# An antibody Fv against an Actinomycetota phosphatase-domain protein

The starting design is an antibody Fv that sits across helices and loops of its target, an Actinomycetota protein containing a tyrosine-specific protein phosphatase domain.

Target: MAPRLRGKWALGITPRNFTWILKDKLAICERPGGVGDSHRRVRRQEEIIWLRENGFGCVISIIAAPHNLHNYDELQLPYRHRPFNTEHPDPYLKALYTEIRELLNHGTKLLVHSEELGDRIIGVMGGYIRWAGLVDDPTQAIQVTERIAGRQLDPFAREIIMRAKEI

Starting design: VH: EVQLVQSGAEVKKPGASVKVSCKASGYNITKRIMHWVRQAPGQGLEWIGGILPKLDAPFYRRKFQGRVTMTADTSTSTVYMELSSLRSEDTAVYYCARLYGVSDPDEHYWGQGTLVTVSS VL: DVQVTQSPSSLSASVGDRVTITCRSSQSLQFYKGVYILSWYLHKPGKAPQLLIYEASNRASGVPDRFSGSGSGTDFTLTISSLQPEDFATYYCQQYLRAPVTFGQGTKVEIK

Co-folded model of the target and the binder:
């Protein structure tokens, strides 16, 4: 009898645009379930199950609205909601980066997601790479981040990376 | 004083693989990209790729994608480049390099080069 | 990818001559105001490439005053004000603003 592709019976499916920032430690993806039609809930559940089954210990959501975050509780995957602060980005980034570093130092495999894999989340991750001292040169931090993203960064993302040492 | 010391010359047959080492002394390799550049006889300088050891994040020029693997061993301060499925066109001198950084432009170094000869 | 193209591919000159080599990039190499991530290298057979100019116009440590770089945006120039015997070599421009890192095809400076 074939297992159902719902809930705890499935091994889940990889979230859309899943991307490692730090191999086996820190990843990003689009919002589980994405934007779609009447099947979004099942896909969201399967993507969250995949994260849990692949050893992710915490999810940080930077989206503005808390919609569907209760699905993490239902599937027993710890999560935190940290909506991006467009008006005071540097205090927000300092708090977020400190939290990410703390989680990683405790050995927590971490996923951070936004609505889409746009320049905001990419720039935030590139800023983390430099802020955390993983790469010290701003030109190289941008190059690493562009390689991860597969495209050139917009001015917003580049600026986060360039000022990361000030955060 | 910073030095990049590469492994010695290699002679290989077509279809084989070669692994070139680049050992750094006098600096921390984890926070800077180590680049690999080659020059075939009669040709210009050609960037192959690079790796940022802390992130285990290699960058490969598209033409080498699938044939090149770059790795780092931070405990020995050594970076490796392995090129597989060798062809006669892969005969070249291979260099490892740390290119200058905007934040520290005097920090640029090249290895002495490693001749790889691919012949029947 | 960012392409850089050098001109000329080769030239013949005498000791004491003024030499000018140009490099054109397919995209602006500006990192921030006044800073362009364009380098010039000297390369002789059997030796590693030697950095001459970084950020378009700055001489690397130990490089003689006769070498100078200029340019902005997409157009850059290396000038050797008075060619010396040790300057007969192949010269490369290199952009380093974006991966993949790219070199010009080279300019061979030969003795006339």

All structures and binding outcomes here are computed, and none has been measured. Binder residues carry H: or L: for the heavy or light chain, target residues have no prefix, and numbering runs sequentially along each chain.

The heavy chain covers the target loop from L134 to D137, while H:I33 rests on Q140 and H:F59 lies against Q143, V144 and R147 in the following helix. From the light chain, L:F31 nestles against P138, T139, I142 and M162, and CDR-L3 reaches Q143 and E146.

## CDR-L3 on the helix, CDR-H1 on the loop

The first round tries L:A99I, and predicted affinity is higher than for the starting design. In CDR-L3, alanine only grazes Q143, whereas isoleucine packs against it. The larger, branched side chain probably fills space beside the helix, and this variant becomes the running best.

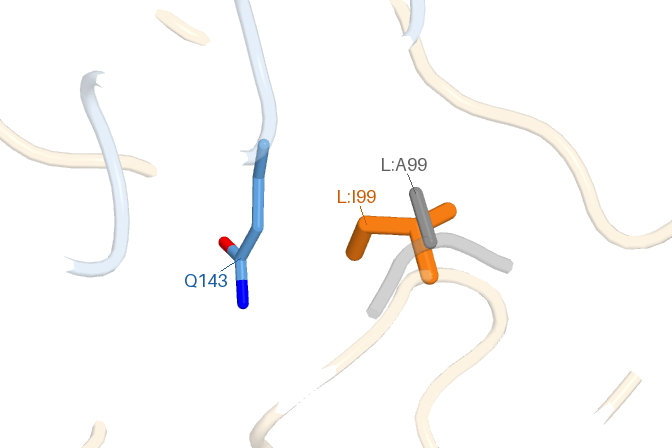
L:A99I beside Q143, with the old side chain gray, the new one orange and the target blue. Dashes in these pictures mark polar contacts in a single prediction; the text goes by what most predictions agree on, which may be fewer bonds.

Taken alone, L:I99R is predicted to bind far less tightly than the running best. Arginine gives up the packing on Q143 and leans on R147 instead. Bringing two positive side chains together may add to the cost, and isoleucine stays.

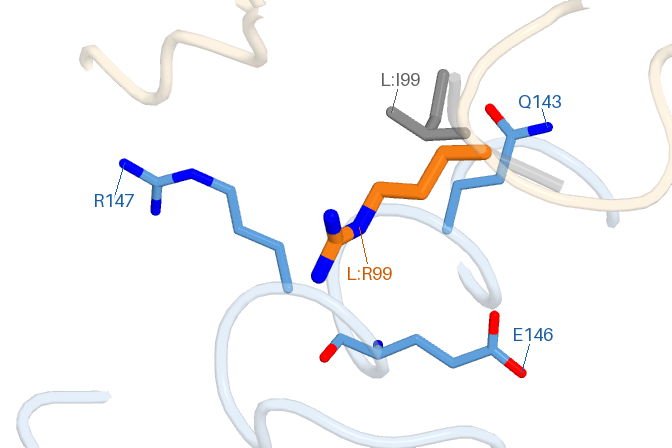
L:I99R with target residues Q143, E146 and R147.

Variant H:R32K behaves in the model as a binder equivalent to the running best. This CDR-H1 arginine forms a salt bridge with D136 and rests against D137, while lysine merely brushes D136 and Q140. The bridge seems to contribute little, but with no gain the mutation is set aside.

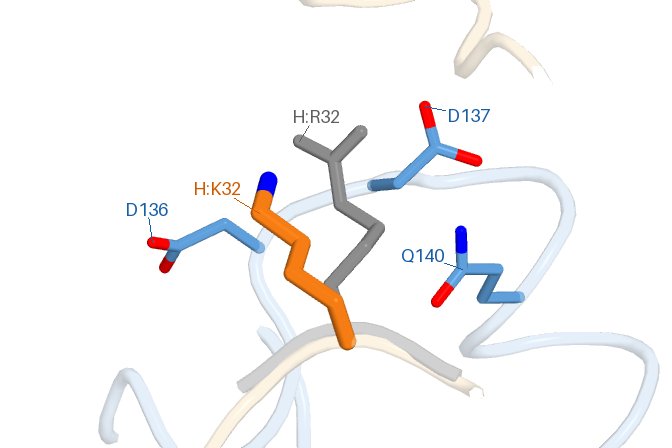
H:R32K with target residues D136, D137 and Q140.

For L:Y96D, computed affinity is higher than for the running best. Both tyrosine and aspartate hydrogen-bond to Q143 through the CDR-L3 backbone, so this contact does not explain why a small acid does better than an aromatic ring. The mutation is carried forward with L:A99I.

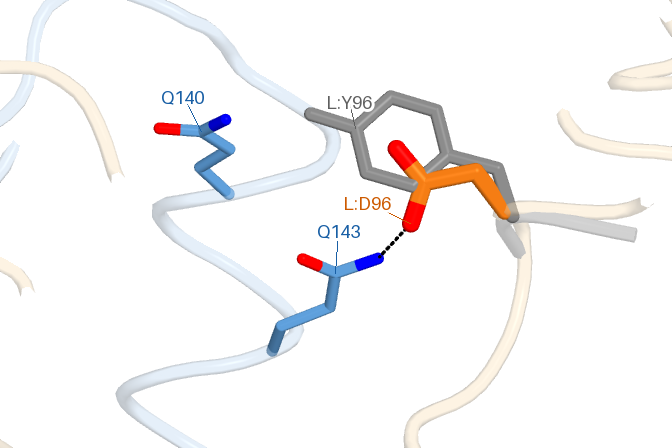
L:Y96D near Q140 and Q143 of the target.

On its own, H:K31R is expected to bind about as tightly as the running best. Either CDR-H1 residue hydrogen-bonds to the backbone of G133 and lies against G133 and L134. Arginine adds packing and a backbone-to-backbone hydrogen bond with D136, to no evident benefit, so lysine remains.

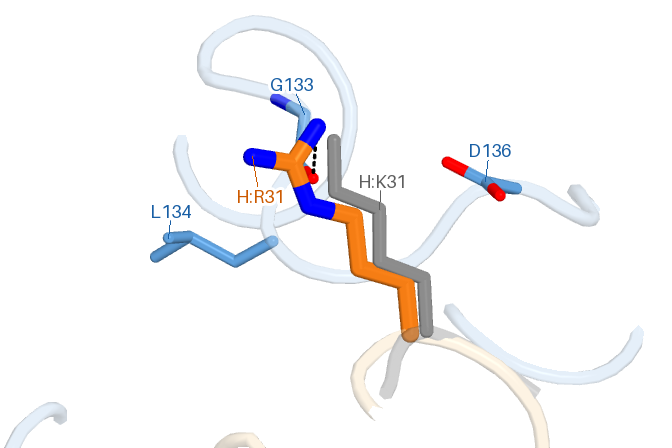
H:K31R along target residues G133, L134 and D136.

Variant L:R98Y is modelled as a match for the running best. In CDR-L3, arginine makes a salt bridge with E146 but also sits near the positive R158, while tyrosine settles against Q152. Losing an attraction and a repulsion together may roughly cancel out. Arginine is retained.

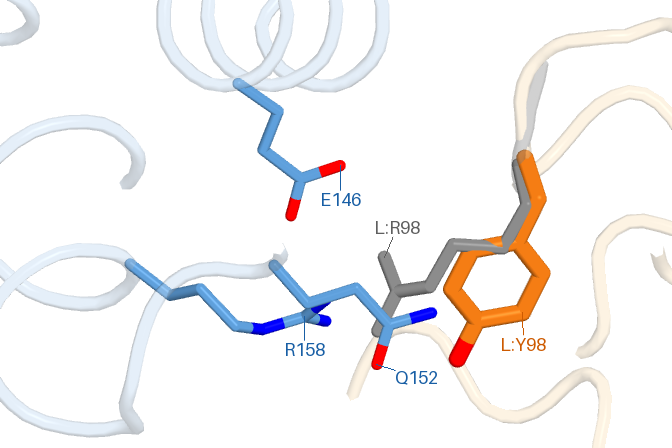
L:R98Y among target residues E146, Q152 and R158.

## The CDR3 loops at D137 and Q143

With H:G101T, predicted affinity rises above that of the running best. Glycine hardly reaches D137, but threonine packs against it. Nearby, H:S103 gains packing on D137 and H:L55 on V135, while H:V102 loses its contact with P138 and the acidic H:D104 no longer sits close to D137. A small side chain may seat CDR-H3 more snugly and ease charge repulsion. The mutation joins the running best.

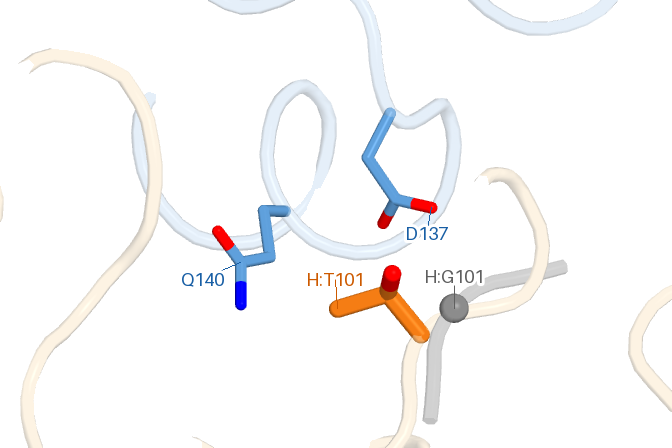
H:G101T beside target residues D137 and Q140.

By itself, L:I99F is predicted to bind less tightly than the running best. Phenylalanine still lies against Q143, but H:F59 loses that residue, H:L55 leaves V135 and H:K31 drops its hydrogen bond to G133. Despite new contacts from H:R32 to D137 and L:Q27 to Q152, the ring seems to unsettle the heavy chain, and it is not kept.

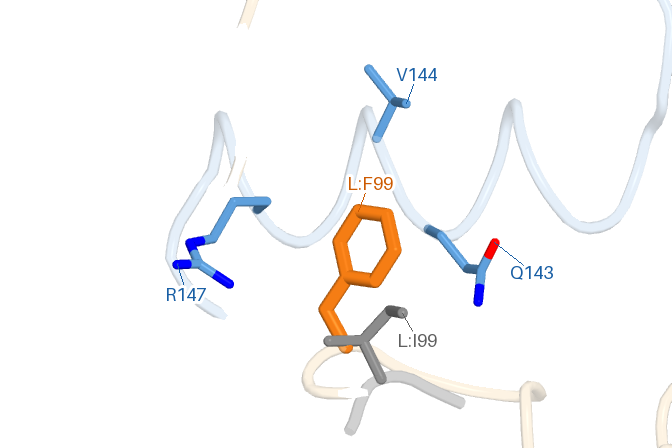
L:I99F with target residues Q143, V144 and R147.

## CDR-H2 and CDR-H1, from R147 to the loop

Variant H:P58A behaves in the model as a weaker binder than the running best. The backbone of this CDR-H2 proline hydrogen-bonds to R147, whereas alanine makes no lasting target contact. H:F59 also loses Q143, although L:I99 picks up R147. Proline, which stays, may help hold the backbone in a suitable shape.

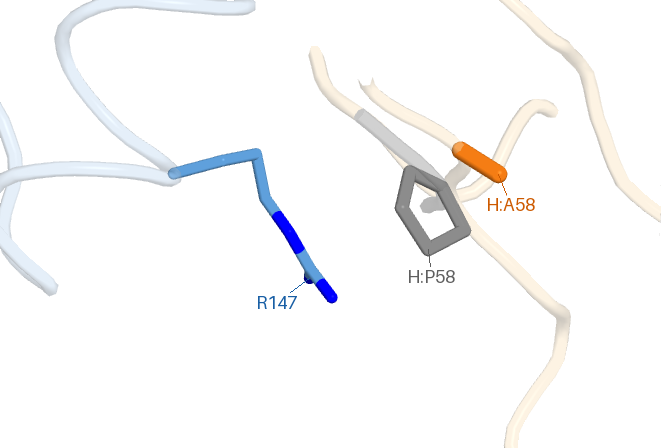
H:P58A next to the target's R147.

For H:L55V, computed affinity is lower than for the running best. Leucine reaches from CDR-H2 to V135, while valine only skims V144, and the bond from H:K31 to G133 disappears. One carbon shorter, valine probably cannot maintain the hydrophobic contact, so leucine is kept.

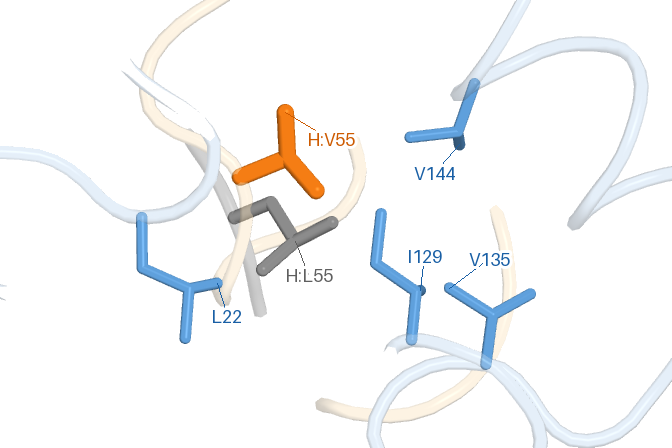
H:L55V with target residues L22, I129, V135 and V144.

Taken alone, H:R32Q may well bind as tightly as the running best, according to the prediction. Neutral glutamine gives up the D136 salt bridge and scarcely meets Q140, while H:V102 gains packing on P138 and H:L55 loses it on V135. As with lysine, the bridge looks dispensable, though arginine stays in place.

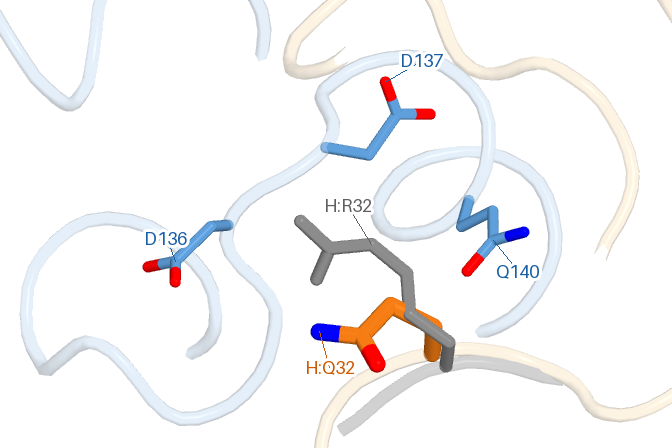
H:R32Q near target residues D136, D137 and Q140.

## Along the helix and its flanks

Variant L:I99Y is modelled as a far poorer binder than the running best. Tyrosine keeps the packing on Q143 and adds a hydrogen bond to it, and L:Q27 gains one to Q152. However, H:K31 loses its bond to G133, H:P58 its bond to R147 and H:L55 its packing on V135. An aromatic ring again appears too bulky for the heavy chain to stay well seated, and isoleucine remains.

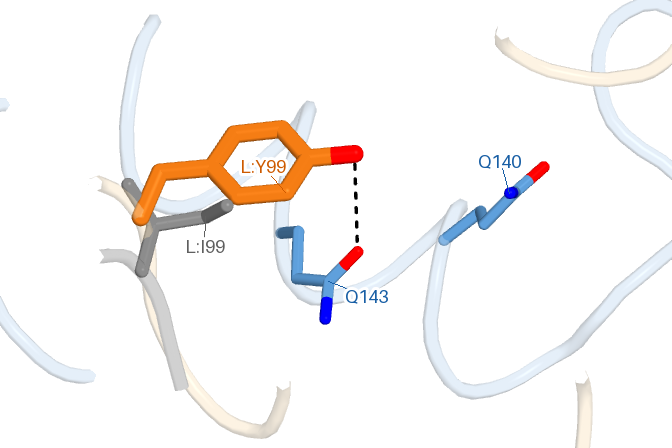
L:I99Y beside target residues Q140 and Q143.

With H:P58T, predicted affinity is similar to that of the running best. Threonine preserves the backbone hydrogen bond to R147 that alanine loses, and H:R32 gains packing on D137. This suggests that the bond matters more than the proline ring itself. The running best is unchanged.

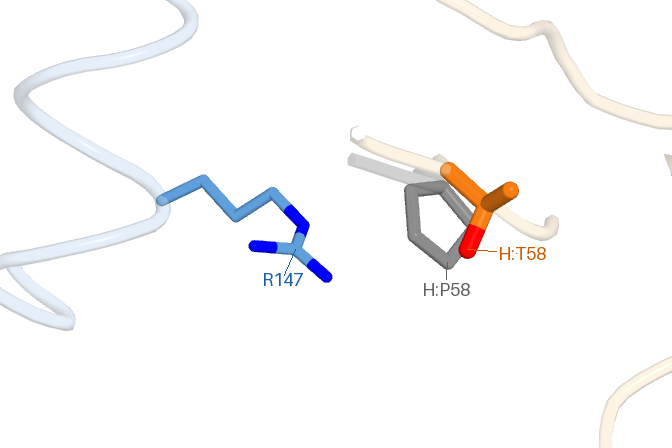
H:P58T next to the target's R147.

On its own, L:Q30H is expected to bind about as tightly as the running best. At this CDR-L1 position, glutamine and histidine both make only glancing contact with R158, which probably leaves little to gain or lose. Glutamine stays.

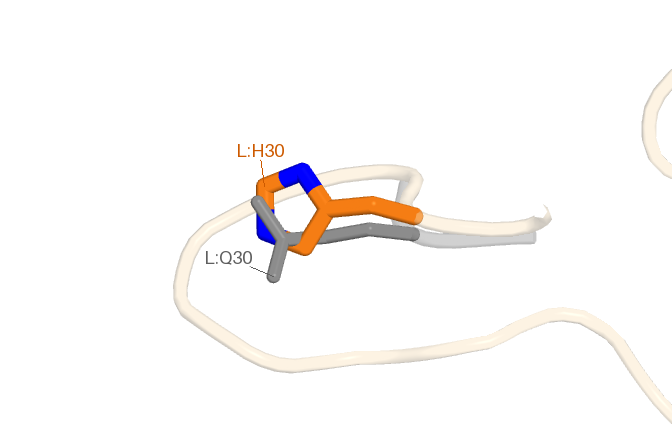
L:Q30H, with no target residue close enough to be drawn.

Variant H:T101Y behaves in the model as a severely compromised binder relative to the running best. Tyrosine still meets D137 and adds packing and a hydrogen bond at Q140, while L:Q27 gains a bond to Q152. Yet H:L52 and H:L55 both lose V135, and H:S103 loses its packing on D137. The large ring likely props the heavy chain away from the target loop, so threonine is retained.

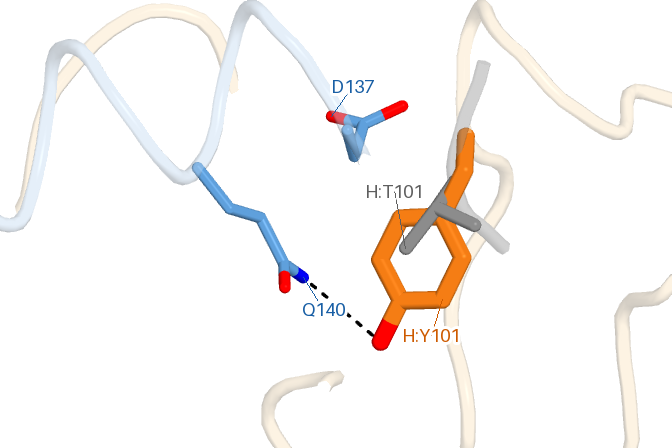
H:T101Y beside target residues D137 and Q140.

## The whole interface

The best design overall is L:A99I/L:Y96D/H:G101T. It is predicted to bind far better than the start, and its interface is modelled with confidence.

Final design: VH: EVQLVQSGAEVKKPGASVKVSCKASGYNITKRIMHWVRQAPGQGLEWIGGILPKLDAPFYRRKFQGRVTMTADTSTSTVYMELSSLRSEDTAVYYCARLYTVSDPDEHYWGQGTLVTVSS VL: DVQVTQSPSSLSASVGDRVTITCRSSQSLQFYKGVYILSWYLHKPGKAPQLLIYEASNRASGVPDRFSGSGSGTDFTLTISSLQPEDFATYYCQQDLRIPVTFGQGTKVEIK

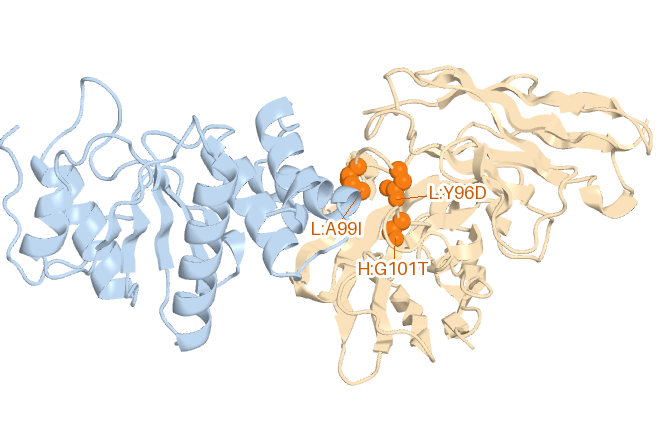
The final complex, with the target pale blue, the binder pale orange and side chains that differ from the start as orange spheres.

The predictions favor a binder that holds the target's helix and the preceding loop at once. On the helix, Q143 is a hub: L:I99 and H:F59 pack against it, the backbones of L:D96 and L:L97 hydrogen-bond to it, and in the final model the L:D96 side chain does too. The preferred choices are a medium-sized aliphatic residue at L:99 and aspartate over tyrosine at L:96. At H:58, either proline or threonine keeps the backbone bonded to R147.

On the loop, the predictions favor a small side chain such as threonine at H:101 against D137, and leucine's hydrophobic reach at H:55 toward V135. Positions H:31, H:32, L:30 and L:98 tolerate the replacements tried, even where a salt bridge is lost.

The changes to avoid are arginine at L:99, aromatic rings at L:99 or H:101, valine at H:55 and alanine at H:58. A bulky residue can add a hydrogen bond of its own and still lower predicted affinity, apparently by costing contacts elsewhere on the interface.